The binder, a nanobody, covered a largely polar surface of the energy transducer TonB from Algoriphagus. The patch comprised strands bearing both charged and aliphatic side chains, a short loop with a glutamate, and part of an acidic helix.

Target sequence: MKRVLRTSFTFLLTLGMMIYGVNALAQESTVSATEAHTLEQMPEPPGGMKDWMFSHLAKNLRYPETARDKGIEGTVIVKFIVEKDGSISEAQILRGIGGGCDEEAIRVLQLSPKWKAGVKDGATVRTEMRLPIRFKLG

Starting nanobody: EVQLVESGGGLVQAGGSLRLFCAASGFSLKIYSIAWLRQAPGKRREWVALITTNGRTKYADSVKDRFTISRDNAKNTVSLQMNSLKPEDTAIYFCARGEPEDYSLWGQGTQVTVSS

Structure prediction before any mutation:
């Protein structure tokens, strides 16, 4: 660009472009659930997955009135992202059962405290997770 | 009854614009990602755009900066604004519930034809 400012301006522009480019690429990269074997560490909720499934769900999961009245039971499969900071994002239903259960599964997941993020190549990564949530009467 | 219905397709001249709509009934769009795909005659169906539950968007390189996907959870719709249309954009456009490789519901499709 301008030769008079080459040393200072070029250096700042190069750093700015590198930082911008790296940030854009990092924001779009996500390890899929089927690629979990490439992770050095899987995302985990506080206390581990077993405790989360038995304690967090038992404490917070509510059976929707419509589903109870109609006898709707089954497993809802939720897909979501564990972000690099451990927050839950982009939760959506892969397989639903209706009756309000699908919305309830999302609500309970979003109540979770932050998870430990996944690790690949020594760095935290956005990781896709799939989680079954069972609705059973009785 | 759970369904997606596309609308807004038609004939438009090259350089023109068109807005497609995807209306959901029997379920709430707000807990799903929604994609647009298209299939030109004699070609494989290809992904065009995606909007997640949090409103993040992604686009195929061929439509980036010309197409805009948006959602209106209050109206239970997703739309695709298509600007600067080219003849190669001619296709049947489908909305689908889910994400690439994980679609759980499809619309019937709407025809978009771009004349030169």
């Amino acid at each position: 660009m301008k030769r008079v400012l080459r040393t200072s301006f070029t250096f700042l522009l190069t750093l700015g472009m590198m930082i911008y480019g790296v940030n854009a690429l990092a924001q779009e990269s996500t390890v899929s659930a089927t690629e979990a074997h490439t992770l050095e560490q899987m995302p985990e909720p506080p206390g581990g997955m077993k405790d989360w499934m038995f304690s967090h769900l038992a404490k917070n999961l509510r059976y929707p009135e419509t589903a109870r009245d109609k006898g709707i039971e089954g497993t809802v499969i939720v897909k979501f992202i564990v972000e690099k900071d451990g927050s839950i994002s982009e939760a959506q239903i892969l397989r639903g059962i209706g009756g309000g259960c699908d919305e309830e599964a999302i609500r309970v997941l979003q109540l979770s405290p932050k998870w430990k993020a996944g690790v690949k190549d020594g760095a935290t990564v956005r990781t896709e997770m799939r989680l079954p949530i069972r609705f059973k009467l009785g | 009854e759970v369904q997606l219905v596309e609308s807004g397709g038609g004939l438009v001249q090259a350089g023109g614009s068109l807005r497609l709509f995807c209306a959901a009934s029997g379920f709430s769009l707000k807990i799903y990602s929604i994609a647009w795909l298209r299939q030109a005659p004699g070609k494989r169906r290809e992904w065009v755009a995606l909007i997640t539950t949090n409103g993040r968007t992604k686009y195929a390189d061929s439509v980036k900066d010309r197409f805009t996907i948006s959602r209106d959870n209050a109206k239970n719709t997703v739309s695709l604004q298509m600007n600067s249309l080219k003849p190669e954009d001619t296709a049947i456009y489908f909305c689908a519930r889910g994400e690439p490789e994980d679609y759980s519901l499809w619309g019937q499709g709407t025809q978009v034809t771009v004349s030169s």

Residues are numbered sequentially along each chain, not by an antibody scheme. All structures, and all effects on binding, were computed rather than measured.

## Variant 1: I31V and D102G

In CDR1, I31 made a backbone hydrogen bond with target I93 and packed against target I93, D102, E103 and I106. The binder's own D102, in CDR3, formed salt bridges with target K79 and R130. With I31V and D102G, predicted binding was reduced. No reliable complex emerged, so poorer packing and lost charge pairing were only possible causes.

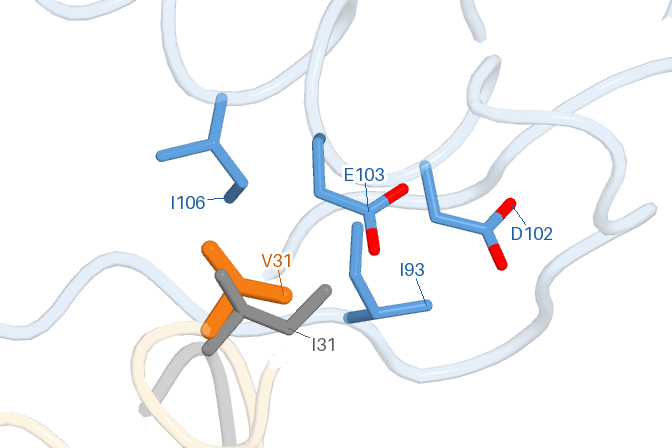
I31V beside target I93, D102, E103 and I106, with the old side chain gray, the new one orange and target residues blue. Only one of the repeated predictions is pictured each time, with dashes for its possible hydrogen bonds; the description keeps to bonds found in a majority of the models.

## Variant 2: T52V and R56Q

T52V and R56Q altered CDR2, where T52 rested against target E90 and R56 formed a salt bridge with it, close to the like-charged target R126. The calculation disfavored the pair. The binding mode was uncertain, but removing a hydroxyl and a positive charge may have left E90 with poorer partners.

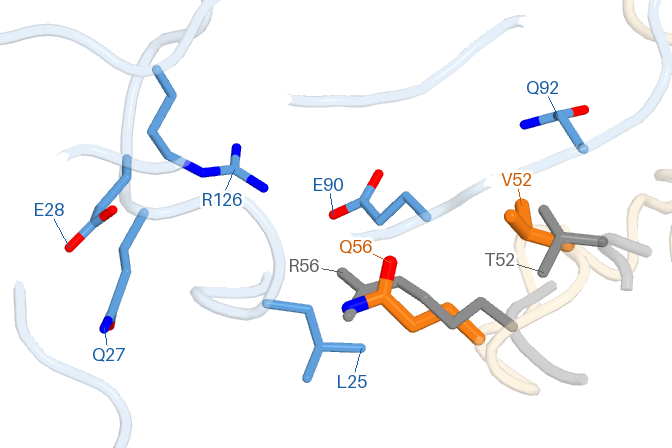
T52V and R56Q, with target E90, Q92 and R126.

## Variant 3: Y32I and T53L

Y32I replaced a ring that lay against target I93. T53L replaced a threonine that touched target Q92 and hydrogen-bonded to the backbone of A91. The variant was predicted to bind worse and could not be placed confidently. Leucine cannot make a side-chain hydrogen bond, though losing the ring may also have mattered.

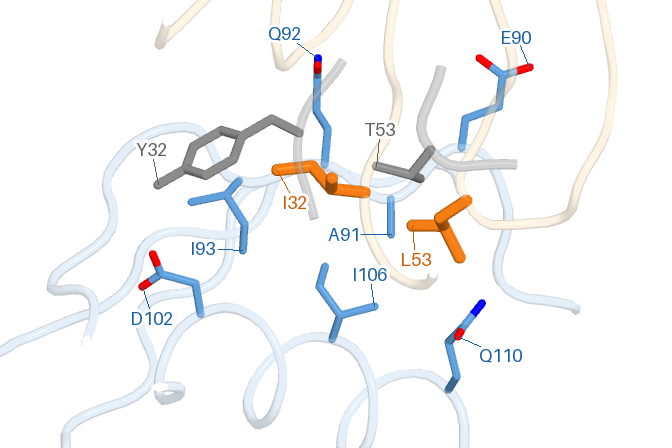
Y32I and T53L, with target E90, A91, Q92 and I93.

## Variant 4: S28H and R56Q

S28H changed a serine that grazed target E103, while R56Q again removed the salt bridge to target E90. The predicted effect was negative, and no dependable structure resulted. Both variants containing R56Q had fallen behind, suggesting a useful role for the arginine without isolating it.

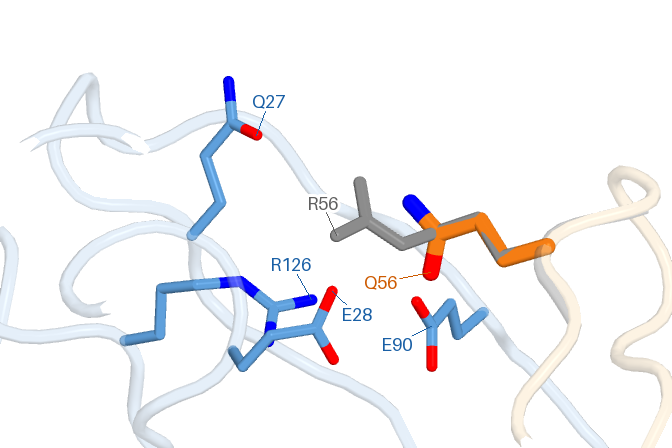
R56Q laid onto the earlier design's pose, with target E90 and R126.

## Variant 5: T52N and T53F

T52N and T53F replaced the threonines that met target E90, A91 and Q92. Together they were predicted to impair binding, leaving the starting design as the incumbent. The new contacts were unresolved, but phenylalanine, like leucine, adds bulk and lacks a hydroxyl for the A91 backbone.

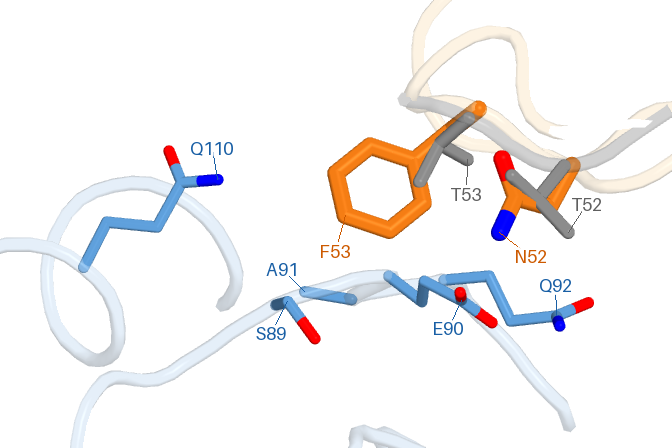
T52N and T53F laid onto the earlier design's pose, with target E90, A91 and Q92.

## Variant 6: S28N and N54M

Before the edits S28N and N54M, S28 scarcely reached target E103 and N54 lay against target E90. Predicted binding was improved, and this variant became the incumbent.

N28 now hydrogen-bonded to E103. M54 packed against target S89 and E90, with a backbone hydrogen bond to the latter, and the unedited T52 also gained a hydrogen bond to E90. Asparagine's longer reach and methionine's flexible packing surface could each have helped.

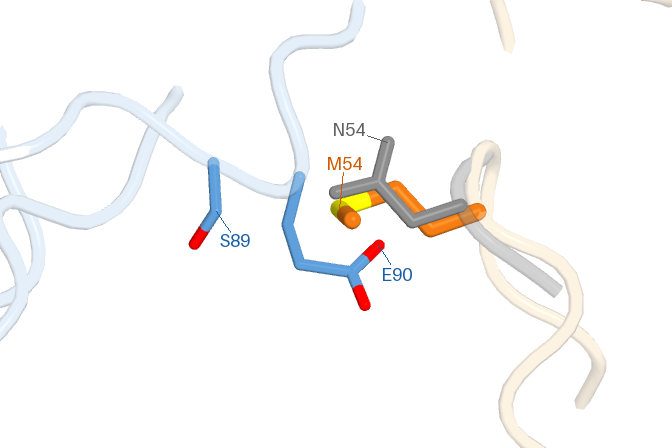
N54M, with target S89 and E90.

## Variant 7: Y32W and K58N

Y32W enlarged the ring resting on target I93, and K58N changed a residue with no persistent target contact. Predicted binding was greatly reduced, with no trustworthy model of the complex. Tryptophan may have fitted poorly in tyrosine's place, although an indirect effect of K58N could not be excluded.

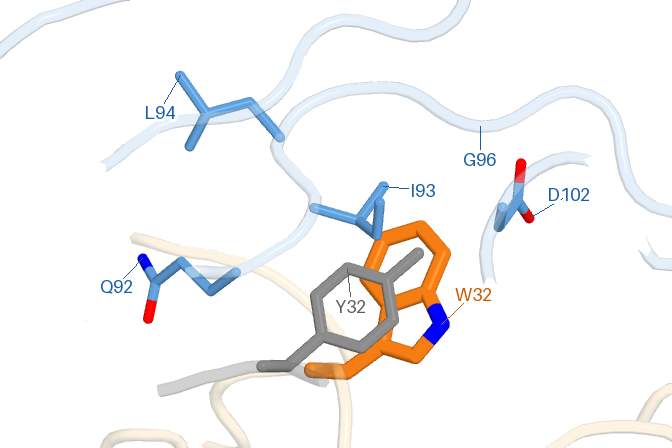
Y32W, with target Q92, I93 and L94.

## Variant 8: M54G and D102N

M54G removed the side chain covering target S89 and E90, and D102N neutralized the binder's partner for target K79 and R130. Predicted binding was essentially unchanged, and the incumbent was retained.

G54 kept the backbone hydrogen bond to E90, N102 only brushed target L94, and T52 lost its packing against E90. Unless the edits offset each other, neither the methionine side chain nor those salt bridges seemed essential.

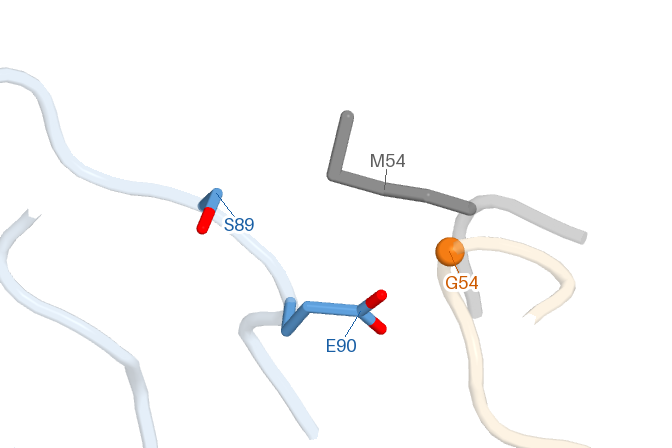
M54G, with target S89 and E90.

## Variant 9: N28R and I31V

N28R replaced the hydrogen-bond partner of target E103, and I31V shortened the side chain between target I93 and the helix. The calculation strongly disfavored this variant and gave no reliable placement. The recurrence of I31V suggested that isoleucine's extra carbon mattered, but arginine might also have been too long for its site.

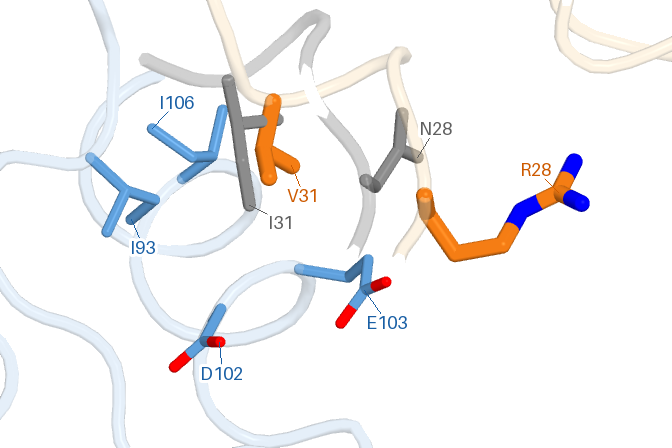
N28R and I31V, with target I93, D102, E103 and I106.

## Variant 10: N28T and E99I

N28T altered the same contact with target E103. E99I replaced a CDR3 glutamate that paired with target K79 and hydrogen-bonded to Q92, near the like-charged E128. The variant was predicted to bind far worse. Its geometry was uncertain, but isoleucine could supply neither polar interaction, and threonine may have fallen short of E103.

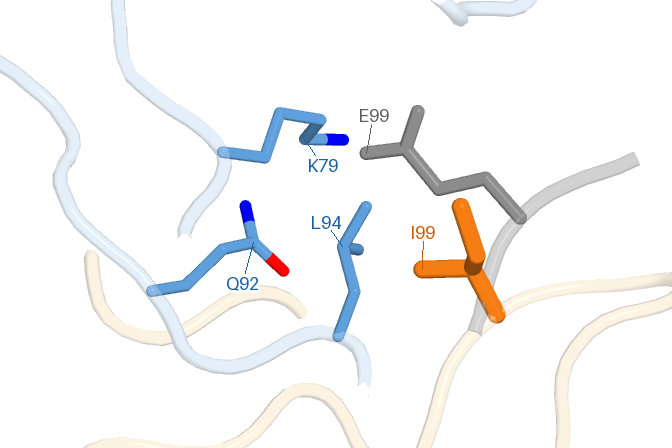
E99I, with target K79, Q92 and L94.

## Variant 11: N28Q and D102S

N28Q lengthened the amide bonded to target E103, while D102S removed the binder's carboxylate facing target K79 and R130. The predicted effect was strongly negative, and the contacts could not be established. Because variant 8 had tolerated losing that charge, suspicion fell on glutamine's length or on serine in particular.

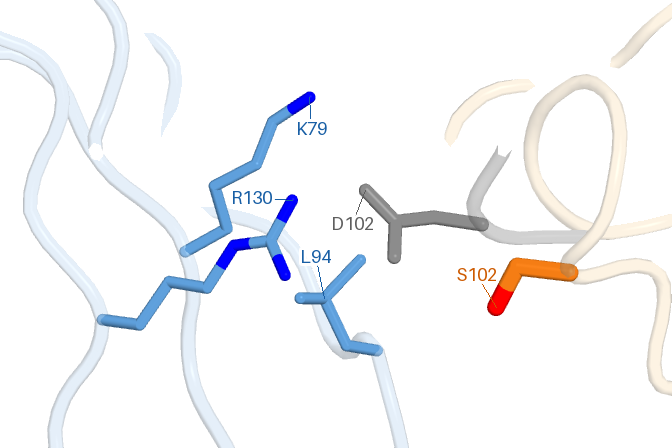
Binder edit D102S, with target K79, L94 and R130.

## Variant 12: T52D and G98Q

T52 packed against and hydrogen-bonded to target E90, whereas G98 lightly touched target Q92. Introducing T52D and G98Q was predicted to impair binding. Without a dependable structure, repulsion between aspartate and E90 and crowding at the former glycine both remained plausible.

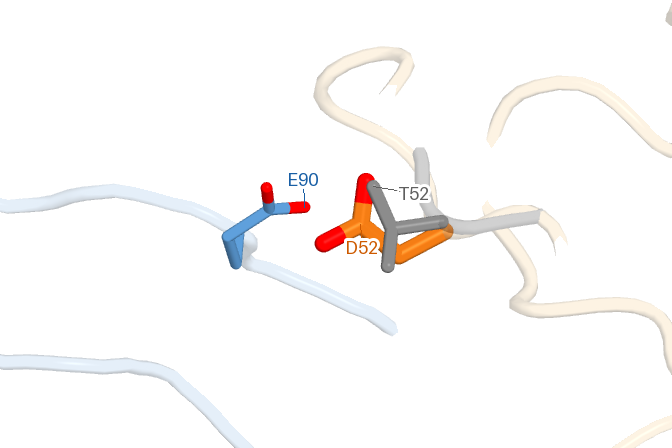
T52D laid onto the earlier design's pose, with target E90.

## Variant 13: E99R and D102S

E99R and D102S replaced binder acids that both paired with target K79, the latter also with R130. Predicted binding was sharply reduced. No clear binding mode emerged, but exchanging negative charges for a positive one probably suited this basic patch poorly.

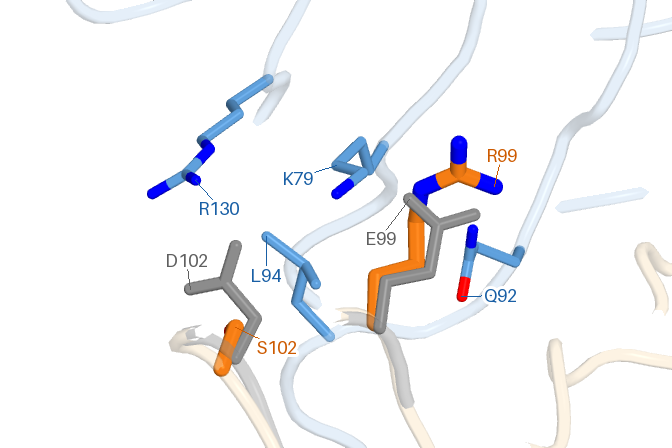
Binder edits E99R and D102S laid onto the earlier design's pose, with target K79, Q92, L94 and R130.

## Variant 14: T52H and S104A

T52H replaced the threonine bonded to target E90, and S104A changed a serine in marginal contact with target L94. The pair was heavily disfavored by the calculation, and its interface was unresolved. Every variant replacing T52 had lost ground, consistent with a need for a small hydroxyl-bearing residue, though each carried a second edit.

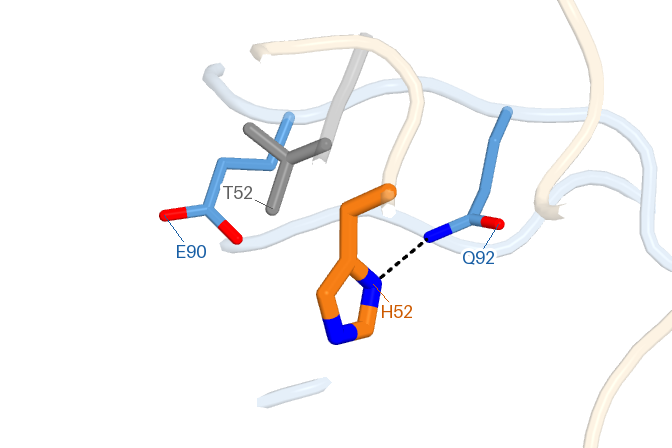
T52H, with target E90 and Q92.

## Variant 15: S33H and E99D

S33H replaced a serine that hydrogen-bonded to target Q92. E99D shortened the acid that engaged target K79 and Q92 near E128. Predicted binding was greatly improved, and the variant became the incumbent.

H33 gave up serine's side-chain hydrogen bond but kept the backbone one, and packed against target E90 and Q92. D99 retained its bonds to K79 and Q92 and no longer lay close to E128. Binder E101 gained a salt bridge to K79, although it now approached E128 itself. Added packing and better-arranged charges probably contributed, but the two edits were not tested separately.

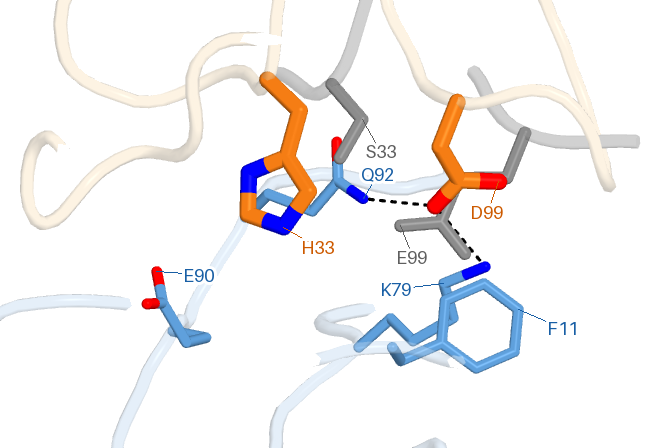
S33H and E99D, with target K79, E90 and Q92.

## The resulting interface

Variant 15 was the best design overall. It carried S28N, S33H, N54M and E99D, and was predicted to bind far better than the starting nanobody, with a confidently modelled interface.

Final nanobody: EVQLVESGGGLVQAGGSLRLFCAASGFNLKIYHIAWLRQAPGKRREWVALITTMGRTKYADSVKDRFTISRDNAKNTVSLQMNSLKPEDTAIYFCARGDPEDYSLWGQGTQVTVSS

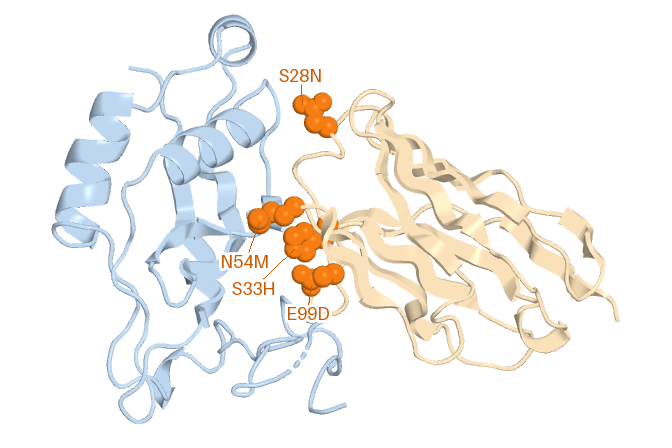
The final complex, with the target pale blue, the binder pale orange and side chains that differ from the start as orange spheres.

In CDR1, the predictions favored asparagine at 28 to reach target E103, isoleucine at 31 between target I93 and the helix, tyrosine at 32 against I93, and histidine at 33 over target E90 and Q92. In CDR2, they favored surrounding E90 with threonine hydroxyls at 52 and 53 and a positive charge at 56. Position 54 appeared more permissive, perhaps because its hydrogen bond used the backbone.

In CDR3, the favored arrangement was a short acid at 99 for target K79 and Q92, with glutamate at 101 pairing with target K79 and R130. Binder D102 ended up against target L94, and its charge seemed dispensable.

Because edits always came in pairs, cautions about single positions remained inferences. The predictions argued against shortening I31, replacing Y32, T52 or T53, neutralizing R56, and placing a hydrophobic or basic residue at 99. They favored close packing around target I93, hydrogen-bond donors around E90, and negative charge facing K79.